# A nanobody interface on small nuclear ribonucleoprotein E

A phenylalanine on a strand of small nuclear ribonucleoprotein E lay at the centre of the modelled site, offering a nanobody both its ring and its backbone. All structures and changes in binding were predictions, not measurements.

Target sequence: MSKKVQKVMVQPINLIFRYLQNRARIQIWLYEQNNLRIEGHIIGFDEYMNLVLDDAQEVHVKNKTKKQLGRILLKGDNITLIQNVAT

Starting nanobody: DVQLVESGGGLVQPGGSLRLSCAASGFTSSLFGMGWFRQAPGKEREFIGAIIISSGSTFYAVSEKGRFTISRDNSKNTLYLQMNSLRPEDTAVYYCAAARGFSLEERLMDYWGQGTLVTVSS

Residues are numbered sequentially along each chain, not by an antibody scheme. In the starting model, binder Phe102 in CDR3 formed a backbone hydrogen bond with that central residue, target Phe45, while binder Phe32 in CDR1 and Ile52 in CDR2 packed against it. The site extended to Phe17, Leu20 and Gln21 on a target helix. Each step was made on the running best and compared with it.

## CDR3 beside target Ile43

In step 1, p.Glu105Thr was predicted to diminish binding sharply. Binder Glu105 had rested against target Ile43, and the variant could not be placed with confidence. Threonine's shorter, branched side chain may have suited the loop poorly, and glutamate stayed.

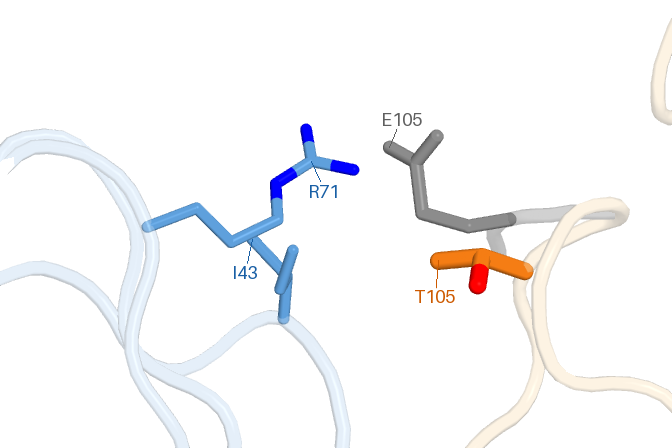
The p.Glu105Thr variant is laid onto the earlier pose, with the old side chain gray, the new one orange, and target Ile43 and Arg71 blue. Here and below, any dashes link polar atoms that lie close in one sampled model; some don't hold up in repeat predictions, and the text doesn't count them.

Predicted binding was greatly reduced by p.Ser103Asp in step 2. Binder Ser103 had hydrogen-bonded to the backbone of target Ile43. The variant gave no reliable pose, but aspartate is charged and lacks serine's hydroxyl donor, so it plausibly could not replace that bond.

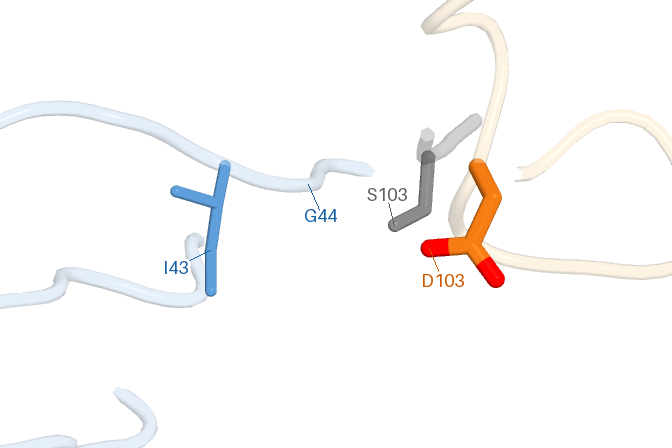
Binder p.Ser103Asp is shown with target Ile43 and Gly44.

## CDR1 and CDR3 around target Phe45

Step 3, p.Phe32Tyr, was predicted to be damaging. Binder Phe32 had lain across target Phe45, Asp46 and Glu47. There may have been no room for an added hydroxyl, although no dependable pose was available to confirm this. The starting design remained the running best.

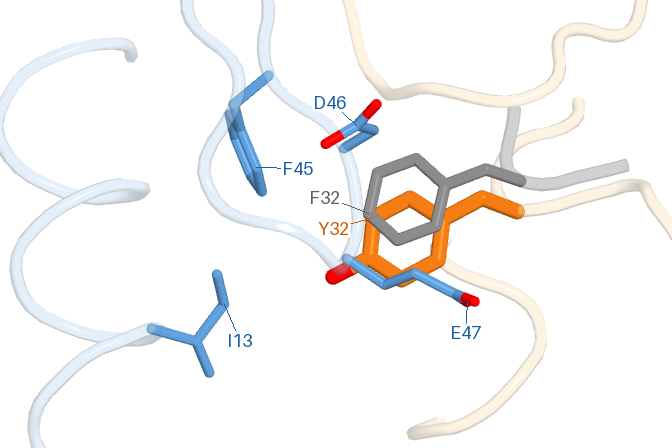
Binder p.Phe32Tyr is shown with target Ile13, Phe45, Asp46 and Glu47.

Step 4, p.Gly101Leu, was predicted to boost binding substantially. The CDR3 glycine had only grazed target Phe45 and Asp46, whereas leucine packed against both. Its hydrophobic side chain probably filled space that glycine left empty, and may also have stiffened the loop. This variant became the running best.

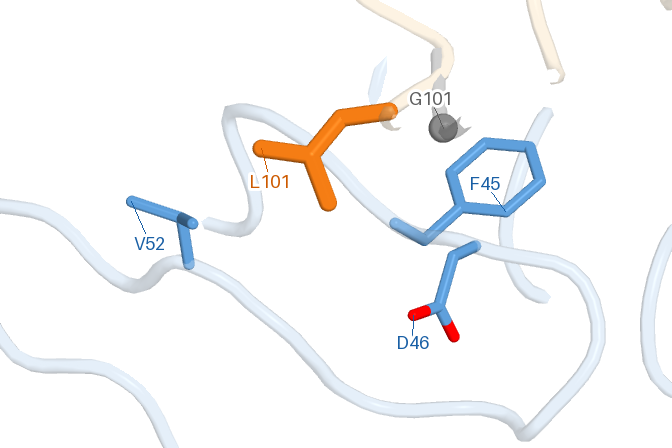
Binder p.Gly101Leu is shown with target Phe45, Asp46 and Val52.

## Between the target helix and strand

In step 5, p.Phe59Trp + p.Phe102Trp strongly reduced predicted binding. Binder Trp59 in CDR2 kept the contact with target Phe17 and added Gln21. Binder Trp102 retained its backbone bond and its packing with target Phe17 and Phe45, and also reached Leu20. These contacts did not explain the loss, which could not be assigned to either substitution. Neither was kept.

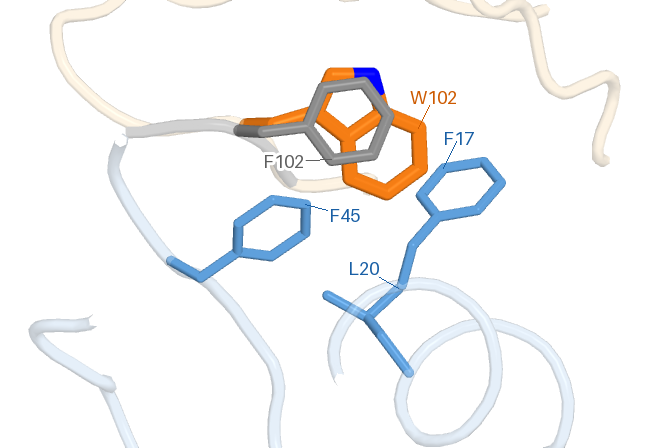
Binder p.Phe102Trp is shown with target Phe17, Leu20 and Phe45.

The pair in step 6, p.Ser103Phe + p.Leu104Gly, was predicted to be highly damaging. The serine's bond to target Ile43 disappeared, and glycine barely reached target Leu20, where leucine had packed. The binder shifted: its Phe103 took over the backbone bond to target Phe45, its Phe47 met target Phe17, and its Phe59 met target Ile13 and Asn14. Meanwhile, binder Leu101 left target Phe45 and binder Phe102 left target Phe17. The new contacts apparently did not compensate for displacing CDR3, and the pair was dropped.

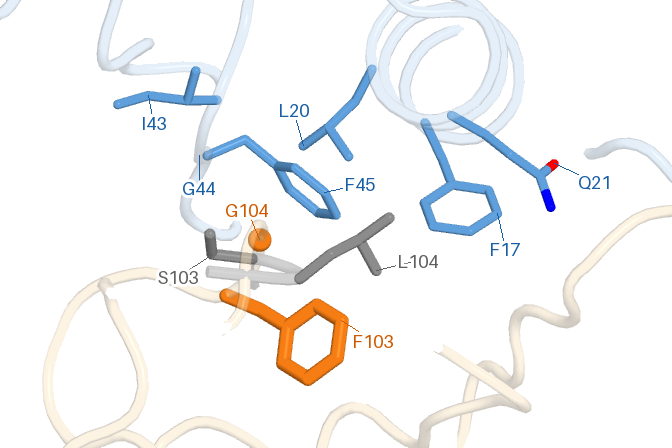
Binder p.Ser103Phe + p.Leu104Gly is shown with target Phe17, Leu20, Gln21, Ile43, Gly44 and Phe45.

With p.Phe102Ser in step 7, predicted binding was greatly reduced. Serine preserved the backbone bond and contact with target Phe45 but lost target Phe17, while binder Tyr60 and Leu104 gained contacts with target Gln21. The backbone bond thus seemed insufficient without a ring bridging helix and strand, and the phenylalanine stayed.

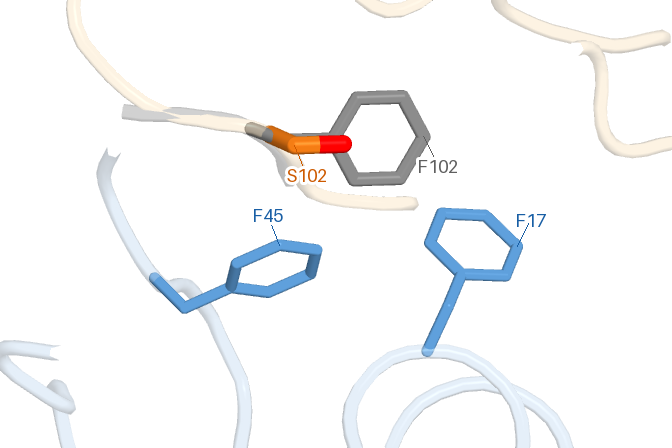
Binder p.Phe102Ser is shown with target Phe17 and Phe45.

## Along the strand from target Ile43 to Asp46

Step 8, p.Leu101Gly + p.Glu105Asp, was predicted to diminish binding sharply and was not retained. Packing of binder position 101 against target Phe45 and Asp46 faded, while position 105 only brushed the target before and after. Binder Ile52 also lost target Phe45, though binder Leu104 and Leu108 gained target Phe17 and Val52, respectively. Given step 4, removing the leucine was a likely cause, but the aspartate's share was unknown.

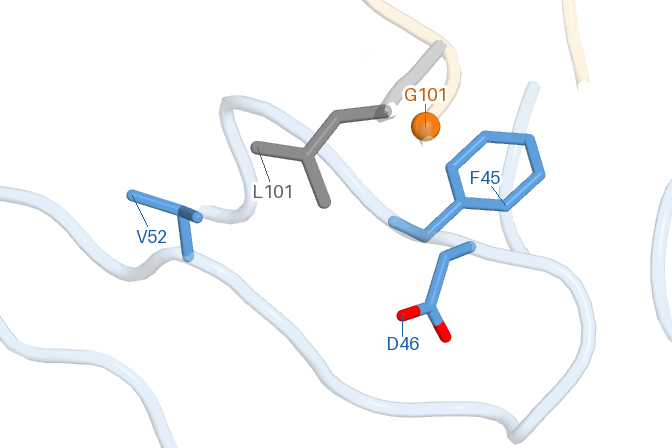
Binder p.Leu101Gly is shown with target Phe45, Asp46 and Val52.

In step 9, p.Phe32Val greatly reduced predicted binding. Valine still touched target Asp46 but fell short of Phe45 and Glu47, and binder Arg107 lost its salt bridge to target Asp54. Together with step 3, this suggested a need for phenylalanine's reach without tyrosine's hydroxyl.

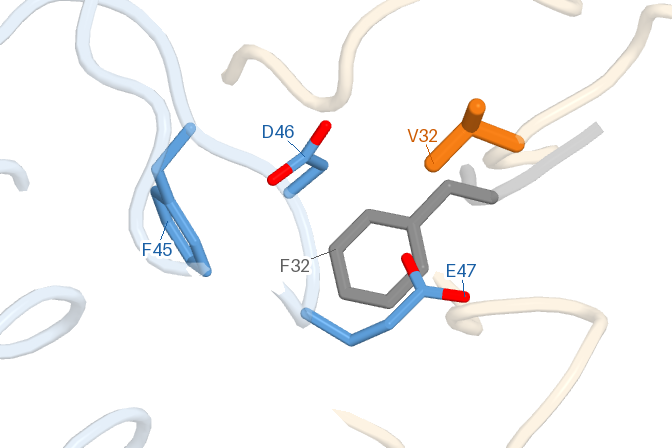
Binder p.Phe32Val is shown with target Phe45, Asp46 and Glu47.

The substitution in step 10, p.Ser103Met, was predicted to be severely damaging. No trustworthy pose emerged. Like aspartate, methionine is larger than serine and has no hydroxyl to offer the backbone of target Ile43, which could account for both results.

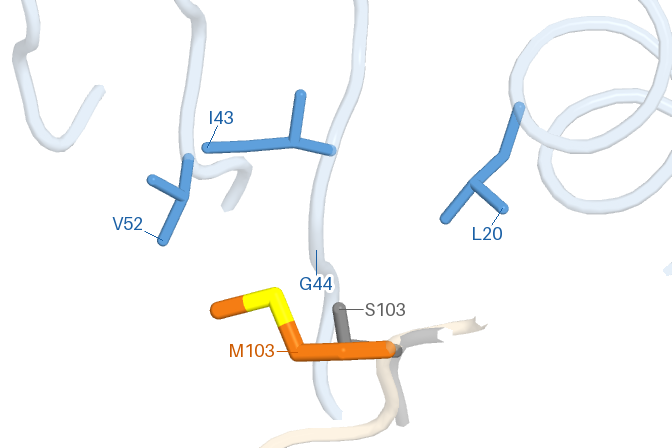
Binder p.Ser103Met is shown with target Leu20, Ile43, Gly44 and Val52.

Predicted binding was strongly reduced by p.Leu101His in step 11. Leucine had packed against target Phe45 and Asp46, but the variant's placement was uncertain. Histidine's polar ring may have been a poor substitute for that hydrophobic surface.

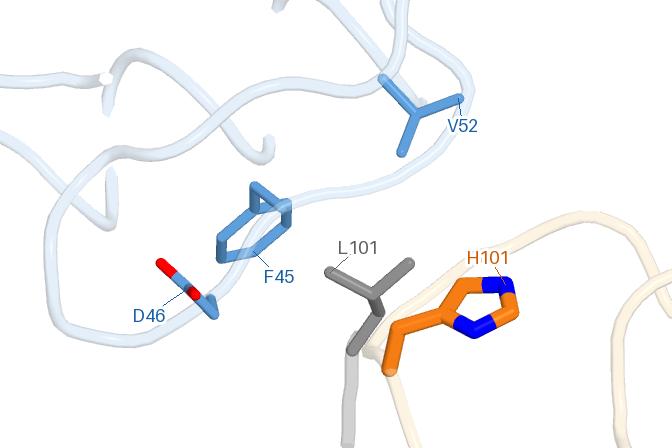
Binder p.Leu101His is shown with target Phe45, Asp46 and Val52.

Step 12, p.Leu101Tyr, was predicted to be tolerated, leaving binding about the same. Tyrosine kept leucine's contacts and added target Gly44, Val52 and Leu73, while binder Leu104 gained target Phe17 and Gln21. A sizeable, mostly hydrophobic side chain seemed sufficient here, with no evident benefit from wider contact. Leucine stayed.

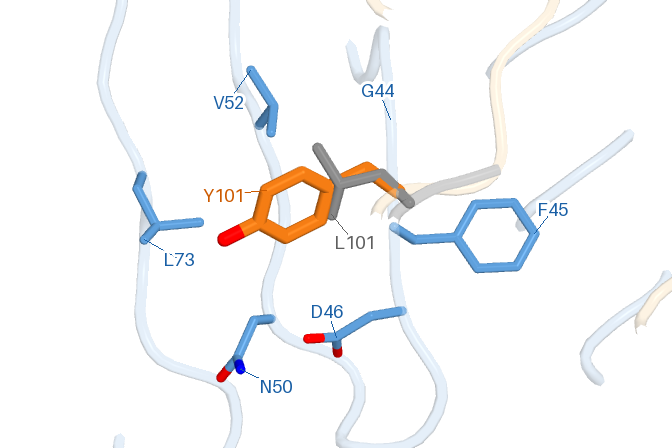
Binder p.Leu101Tyr is shown with target Gly44, Phe45, Asp46, Asn50, Val52 and Leu73.

After p.Arg100Asn in step 13, predicted binding was essentially unchanged. Both residues at this CDR3 position only skimmed target Asp46, so the positive charge probably contributed little. The step 4 design remained the running best.

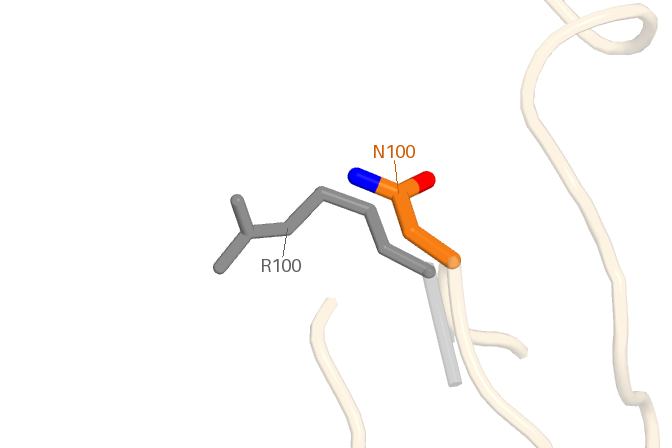
Binder p.Arg100Asn is shown with no target residue close enough to be drawn.

## The flanks at target Phe17 and Asp54

In step 14, p.Thr58Trp + p.Asp110Arg was predicted to be advantageous. Neither original residue had made steady contact with the target. Binder Trp58 in CDR2 now lightly touched target Phe17 and Gln21, while binder Arg110 in CDR3 still made no lasting contact. The contacts neither explained the gain nor singled out a substitution, and both were carried forward.

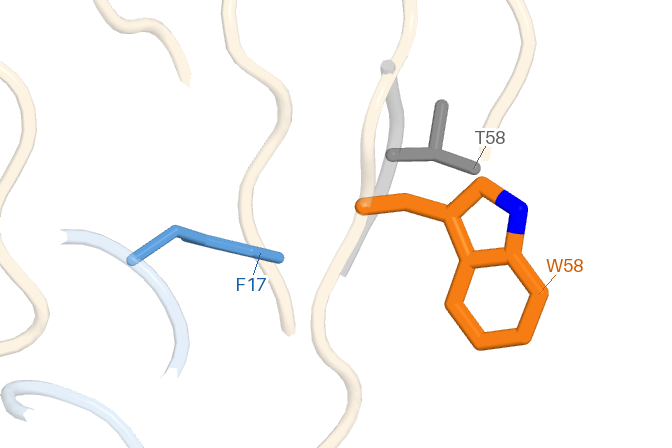
Binder p.Thr58Trp is shown with target Phe17.

Step 15, p.Ser103Phe + p.Arg107Asp, was predicted to diminish binding greatly. The variant had no convincing pose and was discarded. It lacked the hydroxyl that had bonded to target Ile43, as well as the arginine that had paired with target Asp54 and lain against target Arg71 despite their like charges. Repulsion between the new aspartate and target Asp54 was possible, but the two effects could not be separated.

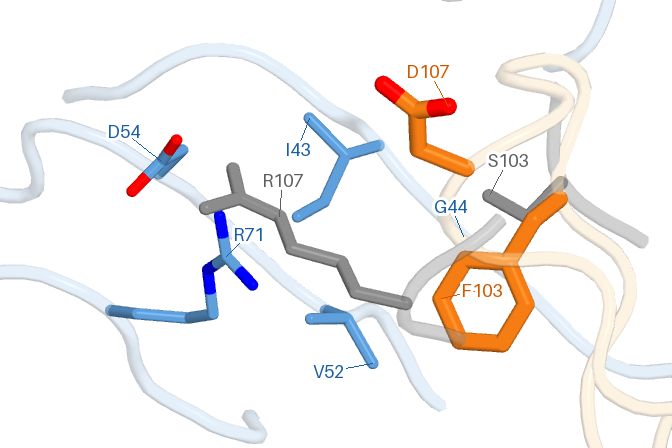
Binder p.Ser103Phe + p.Arg107Asp is shown with target Ile43, Gly44, Val52, Asp54 and Arg71.

In step 16, p.Ser57Leu + p.Ser103Val sharply reduced predicted binding. Binder position 57 in CDR2 contacted target Phe17 with either side chain. Valine, however, made no hydrogen bond to target Ile43, and the salt bridge from binder Arg107 to target Asp54 was lost. This fitted the earlier losses at position 103, although the leucine might have contributed. Neither substitution was kept.

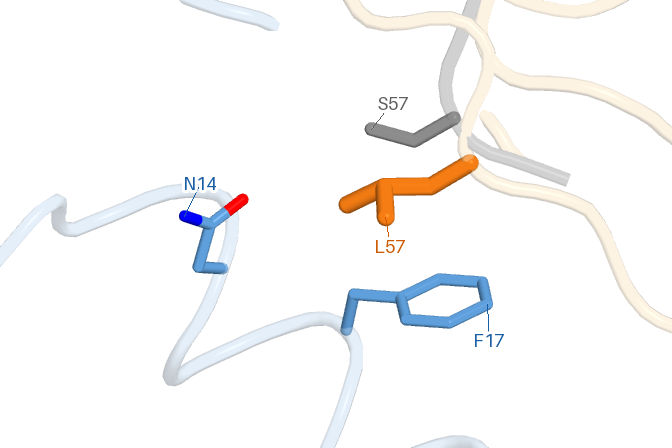
Binder p.Ser57Leu is shown with target Asn14 and Phe17.

With p.Trp58Thr + p.Phe59Ser in step 17, predicted binding was improved. The restored binder Thr58 only grazed target Phe17 and Gln21, as tryptophan had. Binder Ser59 kept phenylalanine's contacts with both and added a hydrogen bond to target Gln21. A small hydroxyl side chain may have suited that amide better, though its effect was not isolated. This variant became the running best.

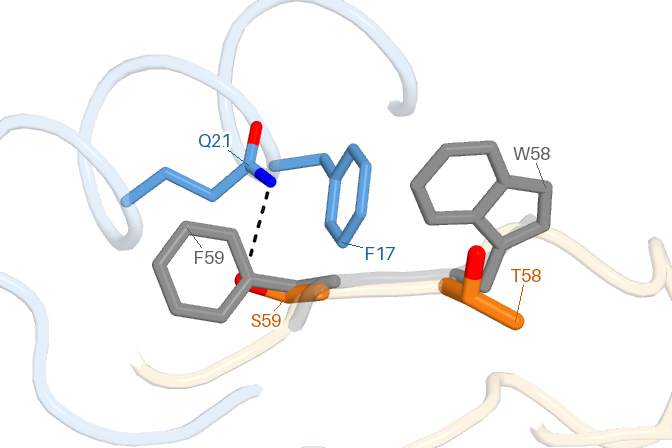
Binder p.Trp58Thr + p.Phe59Ser is shown with target Phe17 and Gln21.

## The whole interface

The best design overall carried p.Phe59Ser + p.Gly101Leu + p.Asp110Arg. Its predicted binding was greatly improved over the start, and its interface was modelled with confidence.

Final nanobody: DVQLVESGGGLVQPGGSLRLSCAASGFTSSLFGMGWFRQAPGKEREFIGAIIISSGSTSYAVSEKGRFTISRDNSKNTLYLQMNSLRPEDTAVYYCAAARLFSLEERLMRYWGQGTLVTVSS

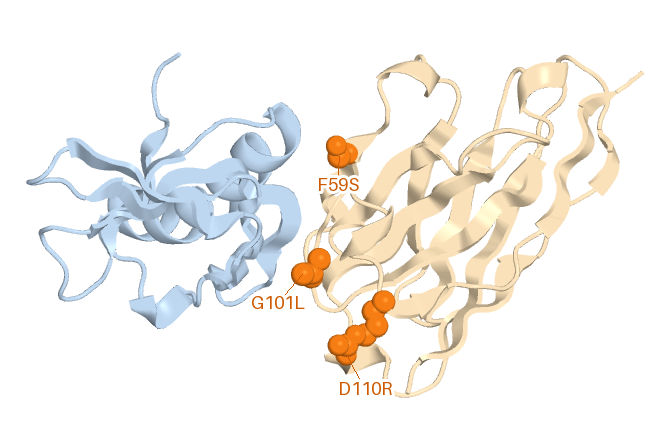
The final complex is shown with the target pale blue, the binder pale orange, and side chains that differ from the start as orange spheres.

The predictions favored a binder that surrounded target Phe45 with hydrophobic side chains: phenylalanine at 32, leucine or tyrosine at 101, and a phenylalanine at 102 that also reached target Phe17. They favored hydrogen bonds to the target strand from the backbone of binder Phe102 and the small hydroxyl side chain of Ser103. Support for binder Ser59 beside target Gln21, Leu104 on target Leu20 and Arg107 opposite target Asp54 came only from paired substitutions, as did that for binder Arg110.

The predictions disfavored every tested replacement of binder Ser103, along with tyrosine or valine at 32, glycine or histidine at 101, serine at 102, threonine at 105, and tryptophans at 59 and 102 together. Extra contacts alone did not ensure better predicted binding, and the largest gain came from adding hydrophobic bulk beside target Phe45 while preserving the bonds to its strand.